# Substitutions in a minibinder against a Cetobacterium molecular chaperone

The target is a molecular chaperone from an unclassified Cetobacterium.

Target sequence: MKISKLYVMLGMLIIFNTGFGSVFRTTVTPGRIFVSSDGGNESIEIENISDELLKLSINISDENVKYIKIYPSEFEIKPKSKRVVRLKVLPEFFLDEKTEKILYITEVSPLIIINKRKIMPRHGVTIKKTTFK

Starting binder: HDELLLEKEVDVVYIKRGKPRTVPVSIQLFRLPNGKIRIVVKYSISDSFIDQVADNALDEVDKIIEEQGLDIDDVTYETIVFLEPESDDDQ

A model of the two together, with the target as the first chain:
Amino acid sequence: MKISKLYVMLGMLIIFNTGFGSVFRTTVTPGRIFVSSDGGNESIEIENISDELLKLSINISDENVKYIKIYPSEFEIKPKSKRVVRLKVLPEFFLDEKTEKILYITEVSPLIIINKRKIMPRHGVTIKKTTFK
Amino acid sequence: HDELLLEKEVDVVYIKRGKPRTVPVSIQLFRLPNGKIRIVVKYSISDSFIDQVADNALDEVDKIIEEQGLDIDDVTYETIVFLEPESDDDQ
Repeated sequence: MKISKLYVMLGMLIIFNTGFGSVFRTTVTPGRIFVSSDGGNESIEIENISDELLKLSINISDENVKYIKIYPSEFEIKPKSKRVVRLKVLPEFFLDEKTEKILYITEVSPLIIINKRKIMPRHGVTIKKTTFK
Repeated sequence: HDELLLEKEVDVVYIKRGKPRTVPVSIQLFRLPNGKIRIVVKYSISDSFIDQVADNALDEVDKIIEEQGLDIDDVTYETIVFLEPESDDDQ
């Protein structure tokens, strides 16, 4: 049937024209954090690429929260502005290898509403133990 | 506890250097104890393509909502991207 090929081509056109951050209003650098087995101080940079004032929250699992300090863990970023978040990772963070070591950065407010649906975007940043010294 | 109603993996298209590529996107639907629906979308991709995939994944979710006859007024979304380093192995 030839109708489905037409919809695919229209969909690709729409995708190409709407490739800017309609769901995510922030970017996060780096995408992965490497920390010494002895712990360490690390940082991430979050950029608000939108025209809105954003409130963000940074979380990690309850199993890991004792072994990492996040400065700040809740904050606002003005439009078109950047914020540095500092992390202090304790050596105990890596003792339980079974827990996921993912830092979640969530755009908390305002929520994006698309067709009456509230969307909560999150970046997952993996924290890995360095294999090199 | 949330009840898993549906779990589906969909190949979502994005454009890299003028060529179409695909990435698997995980879509899970949960029913919450209060009867509302929670949708969780997960994918892994490098920074340059996050928004293309996010937008296209919403279209796939819309199809699923329609197919399941869900009430969209009570649907919440979590869209989670796991960042990957930029790859030069497509060359």

All structures and binding outcomes here are computed predictions about the interface, untested by experiment.

## E78F

E78F is predicted to weaken binding relative to the starting design, our baseline. The binder's Glu78, on strand 4, lies against target Met120 and forms a salt bridge with Arg122. Phenylalanine cannot supply that charge pair, a plausible cost, although the mutant cannot be placed reliably on the target.

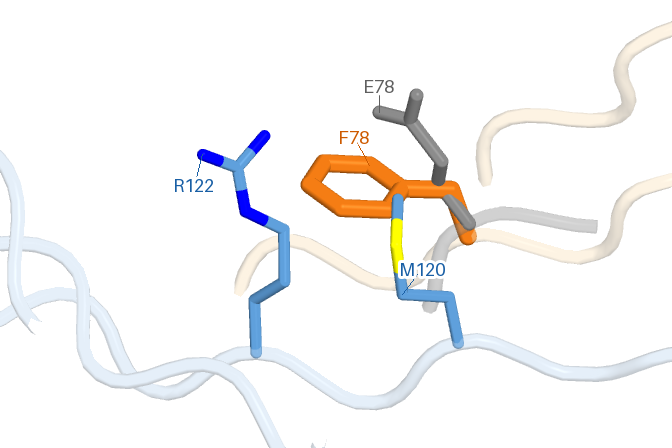
E78F overlaid on the baseline pose, with the old side chain gray, the new one orange and target Met120 and Arg122 blue. The close-ups each come from a single predicted structure, whose polar contacts are dashed; the text goes by what most predictions agree on, which may be fewer bonds.

## A54N

Predicted affinity falls with A54N. Ala54, on binder helix 1, rests against target Val23 and Phe24. A larger, polar amide probably suits this hydrophobic patch poorly, but the mutant has no dependable pose to confirm it.

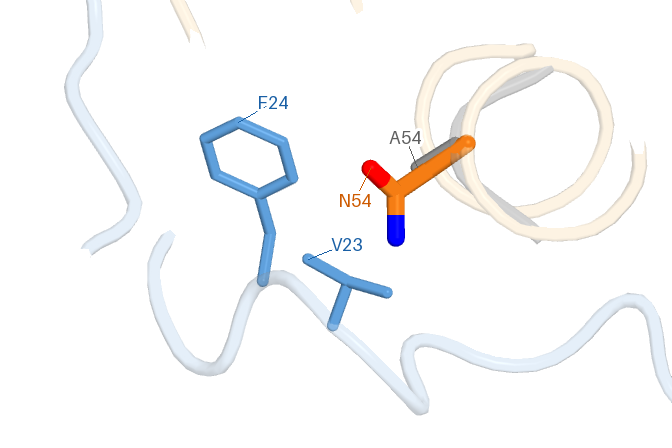
A54N overlaid on the baseline pose, beside target Val23 and Phe24.

## A54D

A54D also lowers predicted affinity. The binder adopts a different pose, with Asp54 touching target Tyr104 and forming a salt bridge with Arg122. The move suggests that the nonpolar site occupied by alanine does not readily accept a charge.

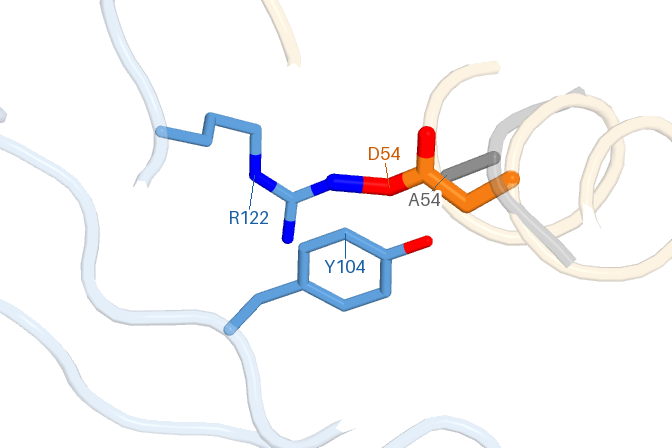
A54D near target Tyr104 and Arg122, with the old binder overlaid on the new pose.

## L58M+E78Y

Together, L58M+E78Y are predicted to weaken binding. Binder Leu58 normally contacts target Ile119, while the second substitution again removes the charge that pairs with target Arg122. No reliable complex emerges, and the two effects cannot be separated.

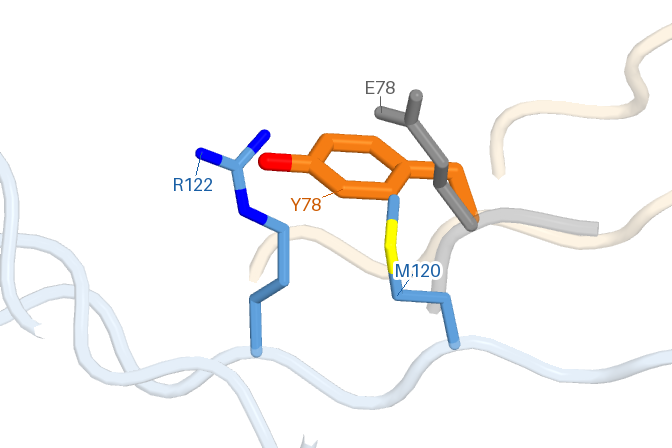
E78Y overlaid on the baseline pose, beside target Met120 and Arg122.

## V81F

V81F leaves predicted affinity about the same and is not kept. Binder Val81 sits against target Phe24 and His123, with backbone hydrogen bonds to Arg122 and Gly124. In the mutant's shifted pose, phenylalanine meets target Tyr104 and Arg122 instead, and the backbone bond to target Lys118 passes from binder Tyr77 to Glu78. Gains and losses seem to balance.

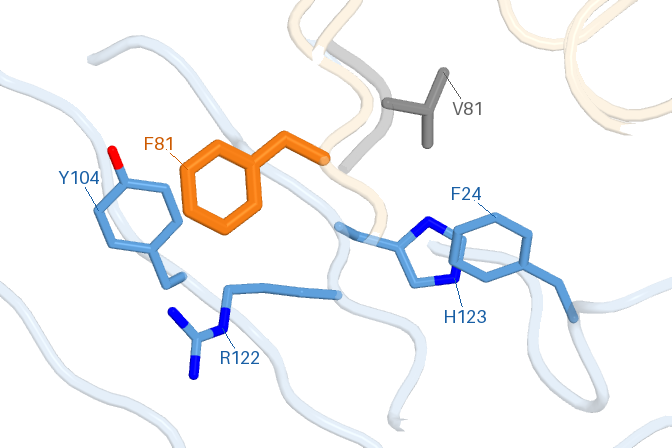
V81F with target Phe24, Tyr104, Arg122 and His123.

## I50F+D51A

With I50F+D51A, predicted affinity falls. Binder Ile50 contacts target Phe24, and phenylalanine additionally reaches Thr27 and His123. Binder Asp51 only grazes target Ser22 and Phe24, while alanine grazes Gly21. These contacts do not explain the decline, and either substitution could be responsible.

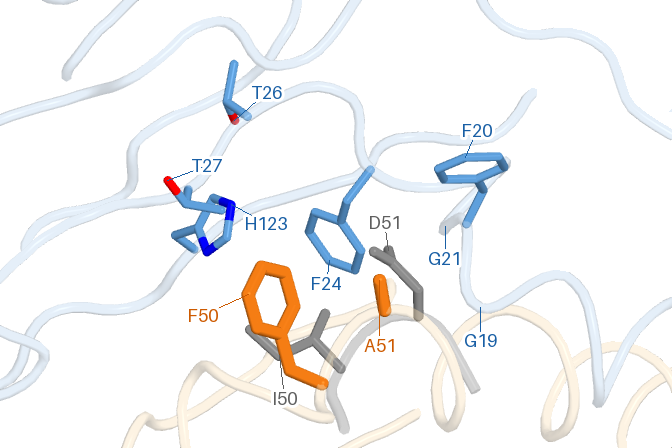
I50F+D51A with target residues including Gly21, Phe24, Thr27 and His123.

## I50M

I50M is predicted to strengthen binding greatly and becomes the baseline. Methionine keeps the contact with target Phe24 and extends to His123. Binder Asp47 gains a hydrogen bond to target Thr27, binder Asp51 one to the target's Phe24 backbone, and binder Glu84 a salt bridge with target Arg32, although binder Thr79 loses touch with target Val23. A flexible, unbranched side chain may let the helix settle more comfortably than isoleucine does.

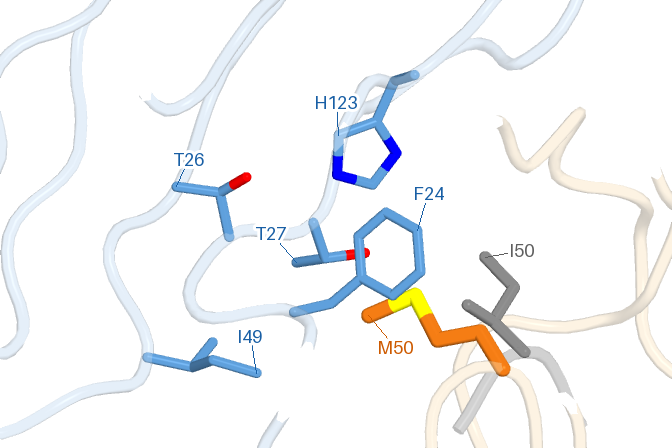
I50M with target Phe24, Thr26, Thr27, Ile49 and His123.

## D62Q

Predicted affinity holds steady with D62Q, so the baseline stands. The salt bridge from binder Asp62 to target Arg117 becomes a hydrogen bond, suggesting that a neutral polar partner suffices here.

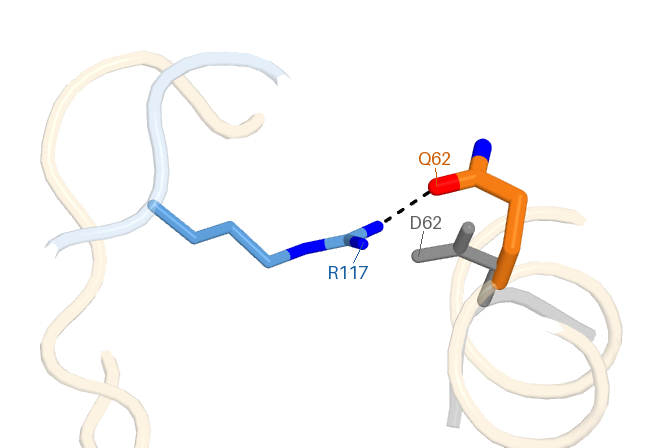
D62Q beside target Arg117.

## Y43I+L58Q

Predicted affinity falls sharply with Y43I+L58Q. Binder position 43 loses its faint contact with target Phe24, and in a different pose, position 58 leaves target Ile119 for Ile102. Replacing a hydrophobic contact with a polar amide may be costly, but losing the tyrosine could matter too.

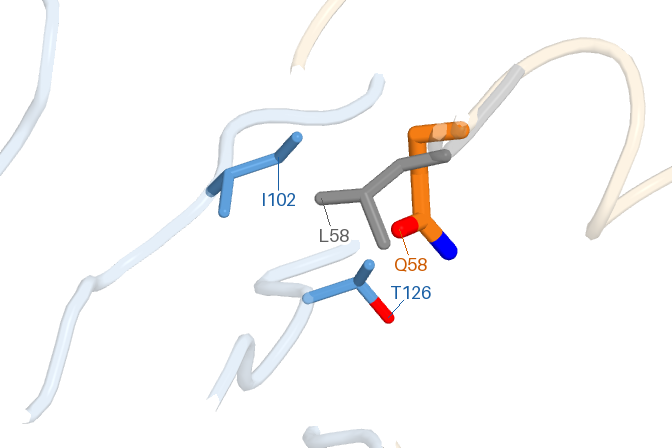
L58Q near target Ile102 and Thr126, with the old binder overlaid on the new pose.

## D59V

D59V makes little difference to predicted affinity and is set aside. Neither aspartate nor valine at this position on helix 1 touches the target consistently, which probably explains the indifference.

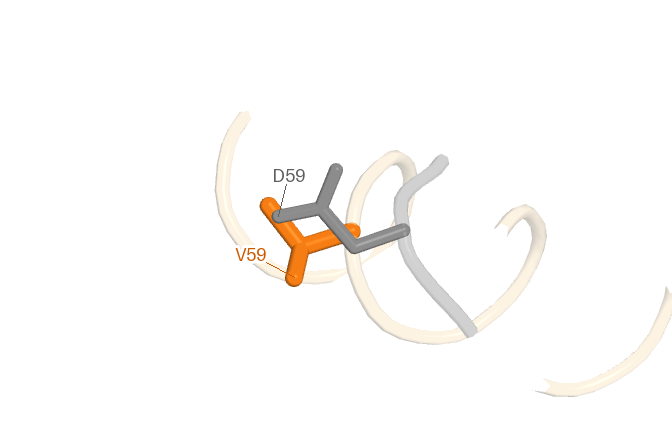
D59V, with no target residue close enough to draw.

## V81W+L83H

The V81W+L83H mutant roughly matches the baseline in predicted affinity and is not adopted. Tryptophan preserves valine's contacts and backbone bonds. Histidine exchanges leucine's contact with target Val28 for Gly31, and adds hydrogen bonds to target His123 and the Gly124 backbone. Binder Asp47 and Asp51 each lose a hydrogen bond, perhaps offsetting those gains.

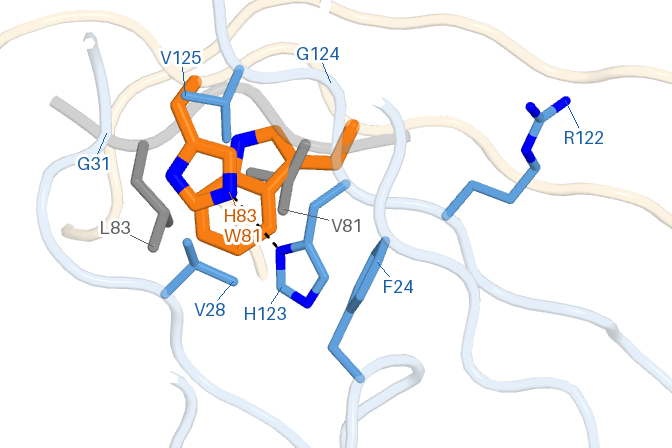
V81W+L83H with target residues including Phe24, Val28, Gly31, His123 and Gly124.

## Y77I

Predicted affinity rises with Y77I, which joins I50M in the baseline. Isoleucine retains tyrosine's backbone hydrogen bonds to target Lys118 and Met120 and its contact with Ile119, and also lies against Arg117. Nearby, binder Ile72 now meets target Lys116, and binder Asp73 gains a backbone hydrogen bond to target Lys118. The smaller, β-branched residue suits a strand and may let the adjoining loop approach more closely.

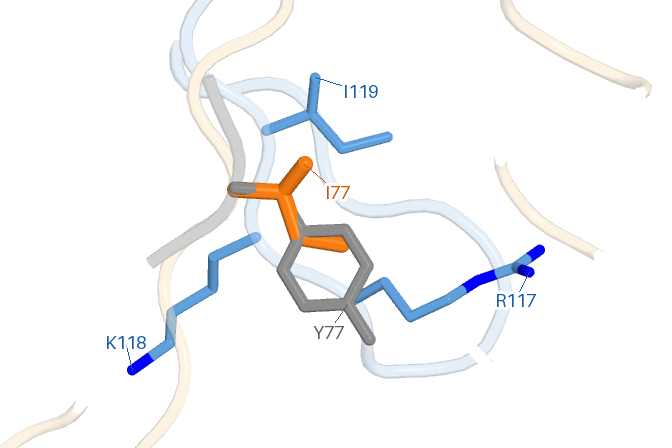
Y77I with target Arg117, Lys118 and Ile119.

## D73E+L83W

D73E+L83W leaves predicted binding essentially unchanged, and neither substitution is retained. Glutamate keeps the backbone hydrogen bond to target Lys118. Tryptophan trades leucine's contact with target His123 for Gly31 and Arg32, again suggesting latitude at binder position 83.

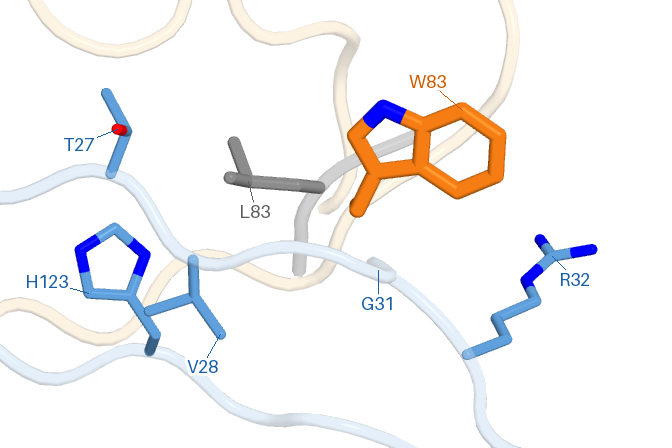
L83W with target Thr27, Val28, Gly31, Arg32 and His123.

## D47A

D47A has no appreciable effect on predicted affinity, and the baseline stays. Alanine removes the hydrogen bond from this binder loop to target Thr27 and makes no lasting contact of its own, so that bond appears dispensable.

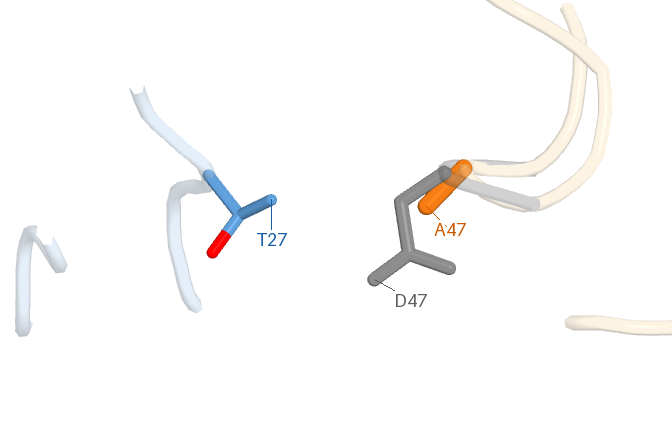
D47A beside target Thr27.

## D47A+D51N

D47A+D51N is predicted to strengthen binding, and both substitutions enter the baseline. Binder Ala47 merely brushes target Thr27. Where binder Asp51 hydrogen-bonds to the backbone of target Phe24, asparagine bonds to the backbones of both Val23 and Phe24. Binder Ala54 gains contact with target Phe24, while binder Met50 loses target His123.

Because D47A alone is neutral, the gain points to D51N, at least alongside Ala47. An amide can both donate and accept hydrogen bonds, which may suit the target's loop backbone better than a carboxylate does.

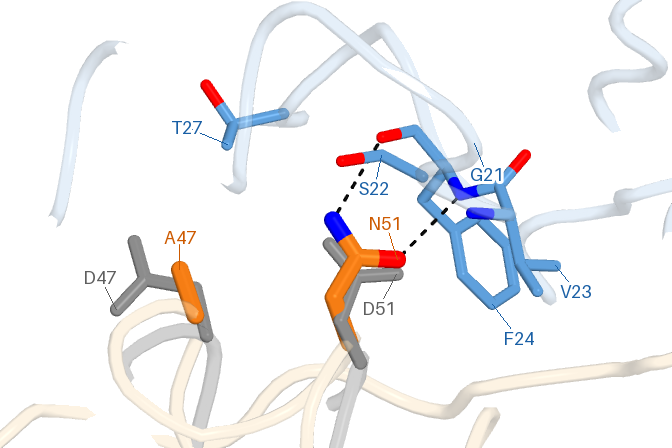
D47A+D51N with target Gly21, Ser22, Val23, Phe24 and Thr27.

## Y43F+T79V

Predicted affinity stays level with Y43F+T79V, which is not carried forward. Each substitution removes a hydroxyl. Binder position 43 still skims target Phe24, and valine keeps threonine's contacts with target Val23 and Phe24 and its backbone bonds to Met120 and Arg122. Neither hydroxyl seems essential.

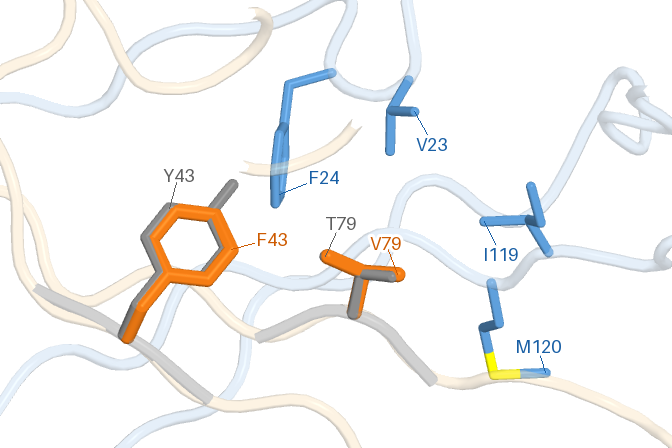
Y43F+T79V with target Val23, Phe24, Ile119 and Met120.

## A54Y+V75E

A54Y+V75E is predicted to weaken binding and is rejected. Tyrosine keeps alanine's contact with target Val23 but loses Phe24. Binder Glu75 forms a backbone bond with target Lys118, which valine only brushes, yet binder Leu58 loses target Arg117 and Ile119, and binder Ile72 loses target Lys116. A bulky ring may wedge the helix away, though this pair does not isolate its effect.

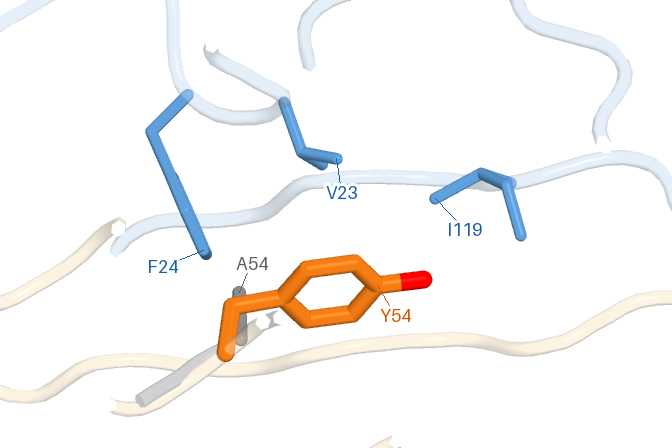
A54Y with target Val23, Phe24 and Ile119.

## D47A+I50M+D51N+Y77I

The best design carries D47A+I50M+D51N+Y77I. Its interface is modelled with confidence, and it is predicted to bind far more strongly than the start.

Final binder: HDELLLEKEVDVVYIKRGKPRTVPVSIQLFRLPNGKIRIVVKYSISASFMNQVADNALDEVDKIIEEQGLDIDDVTIETIVFLEPESDDDQ

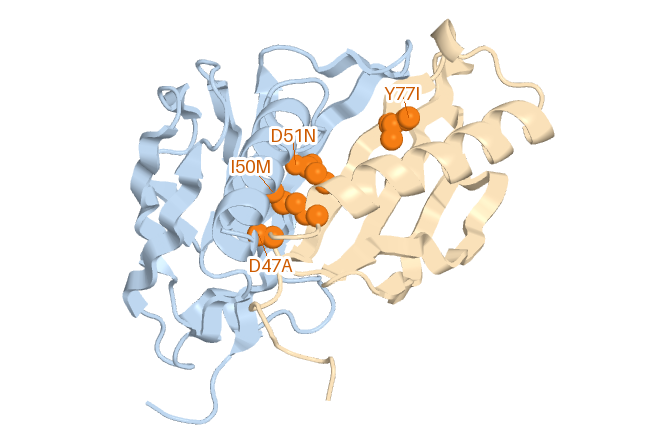
The final complex, with the target pale blue, the binder pale orange and the substituted side chains as orange spheres.

The predictions favor a binder whose strand 4 pairs, through the backbones of positions 77, 79 and 81, with the target strand from Lys118 to Gly124. Isoleucine is preferred to tyrosine at 77, and glutamate at 78 complements target Arg122. Hydrophobic binder residues Ile80 and Phe82 cover target Tyr104 and Ile102, though alternatives are untested.

On binder helix 1, the favored arrangement around target Val23 and Phe24 is a flexible methionine at 50, a hydrogen-bonding asparagine at 51 and a small alanine at 54. Binder Leu58 is probably worth keeping against target Ile119, although it is varied only in pairs. Binder positions 47, 59, 62 and 83 tolerate the replacements tried, and 81 accepts aromatic rings without clear benefit. The predictions argue against larger or polar residues at 54 and against exchanging the acid at 78 for an aromatic ring.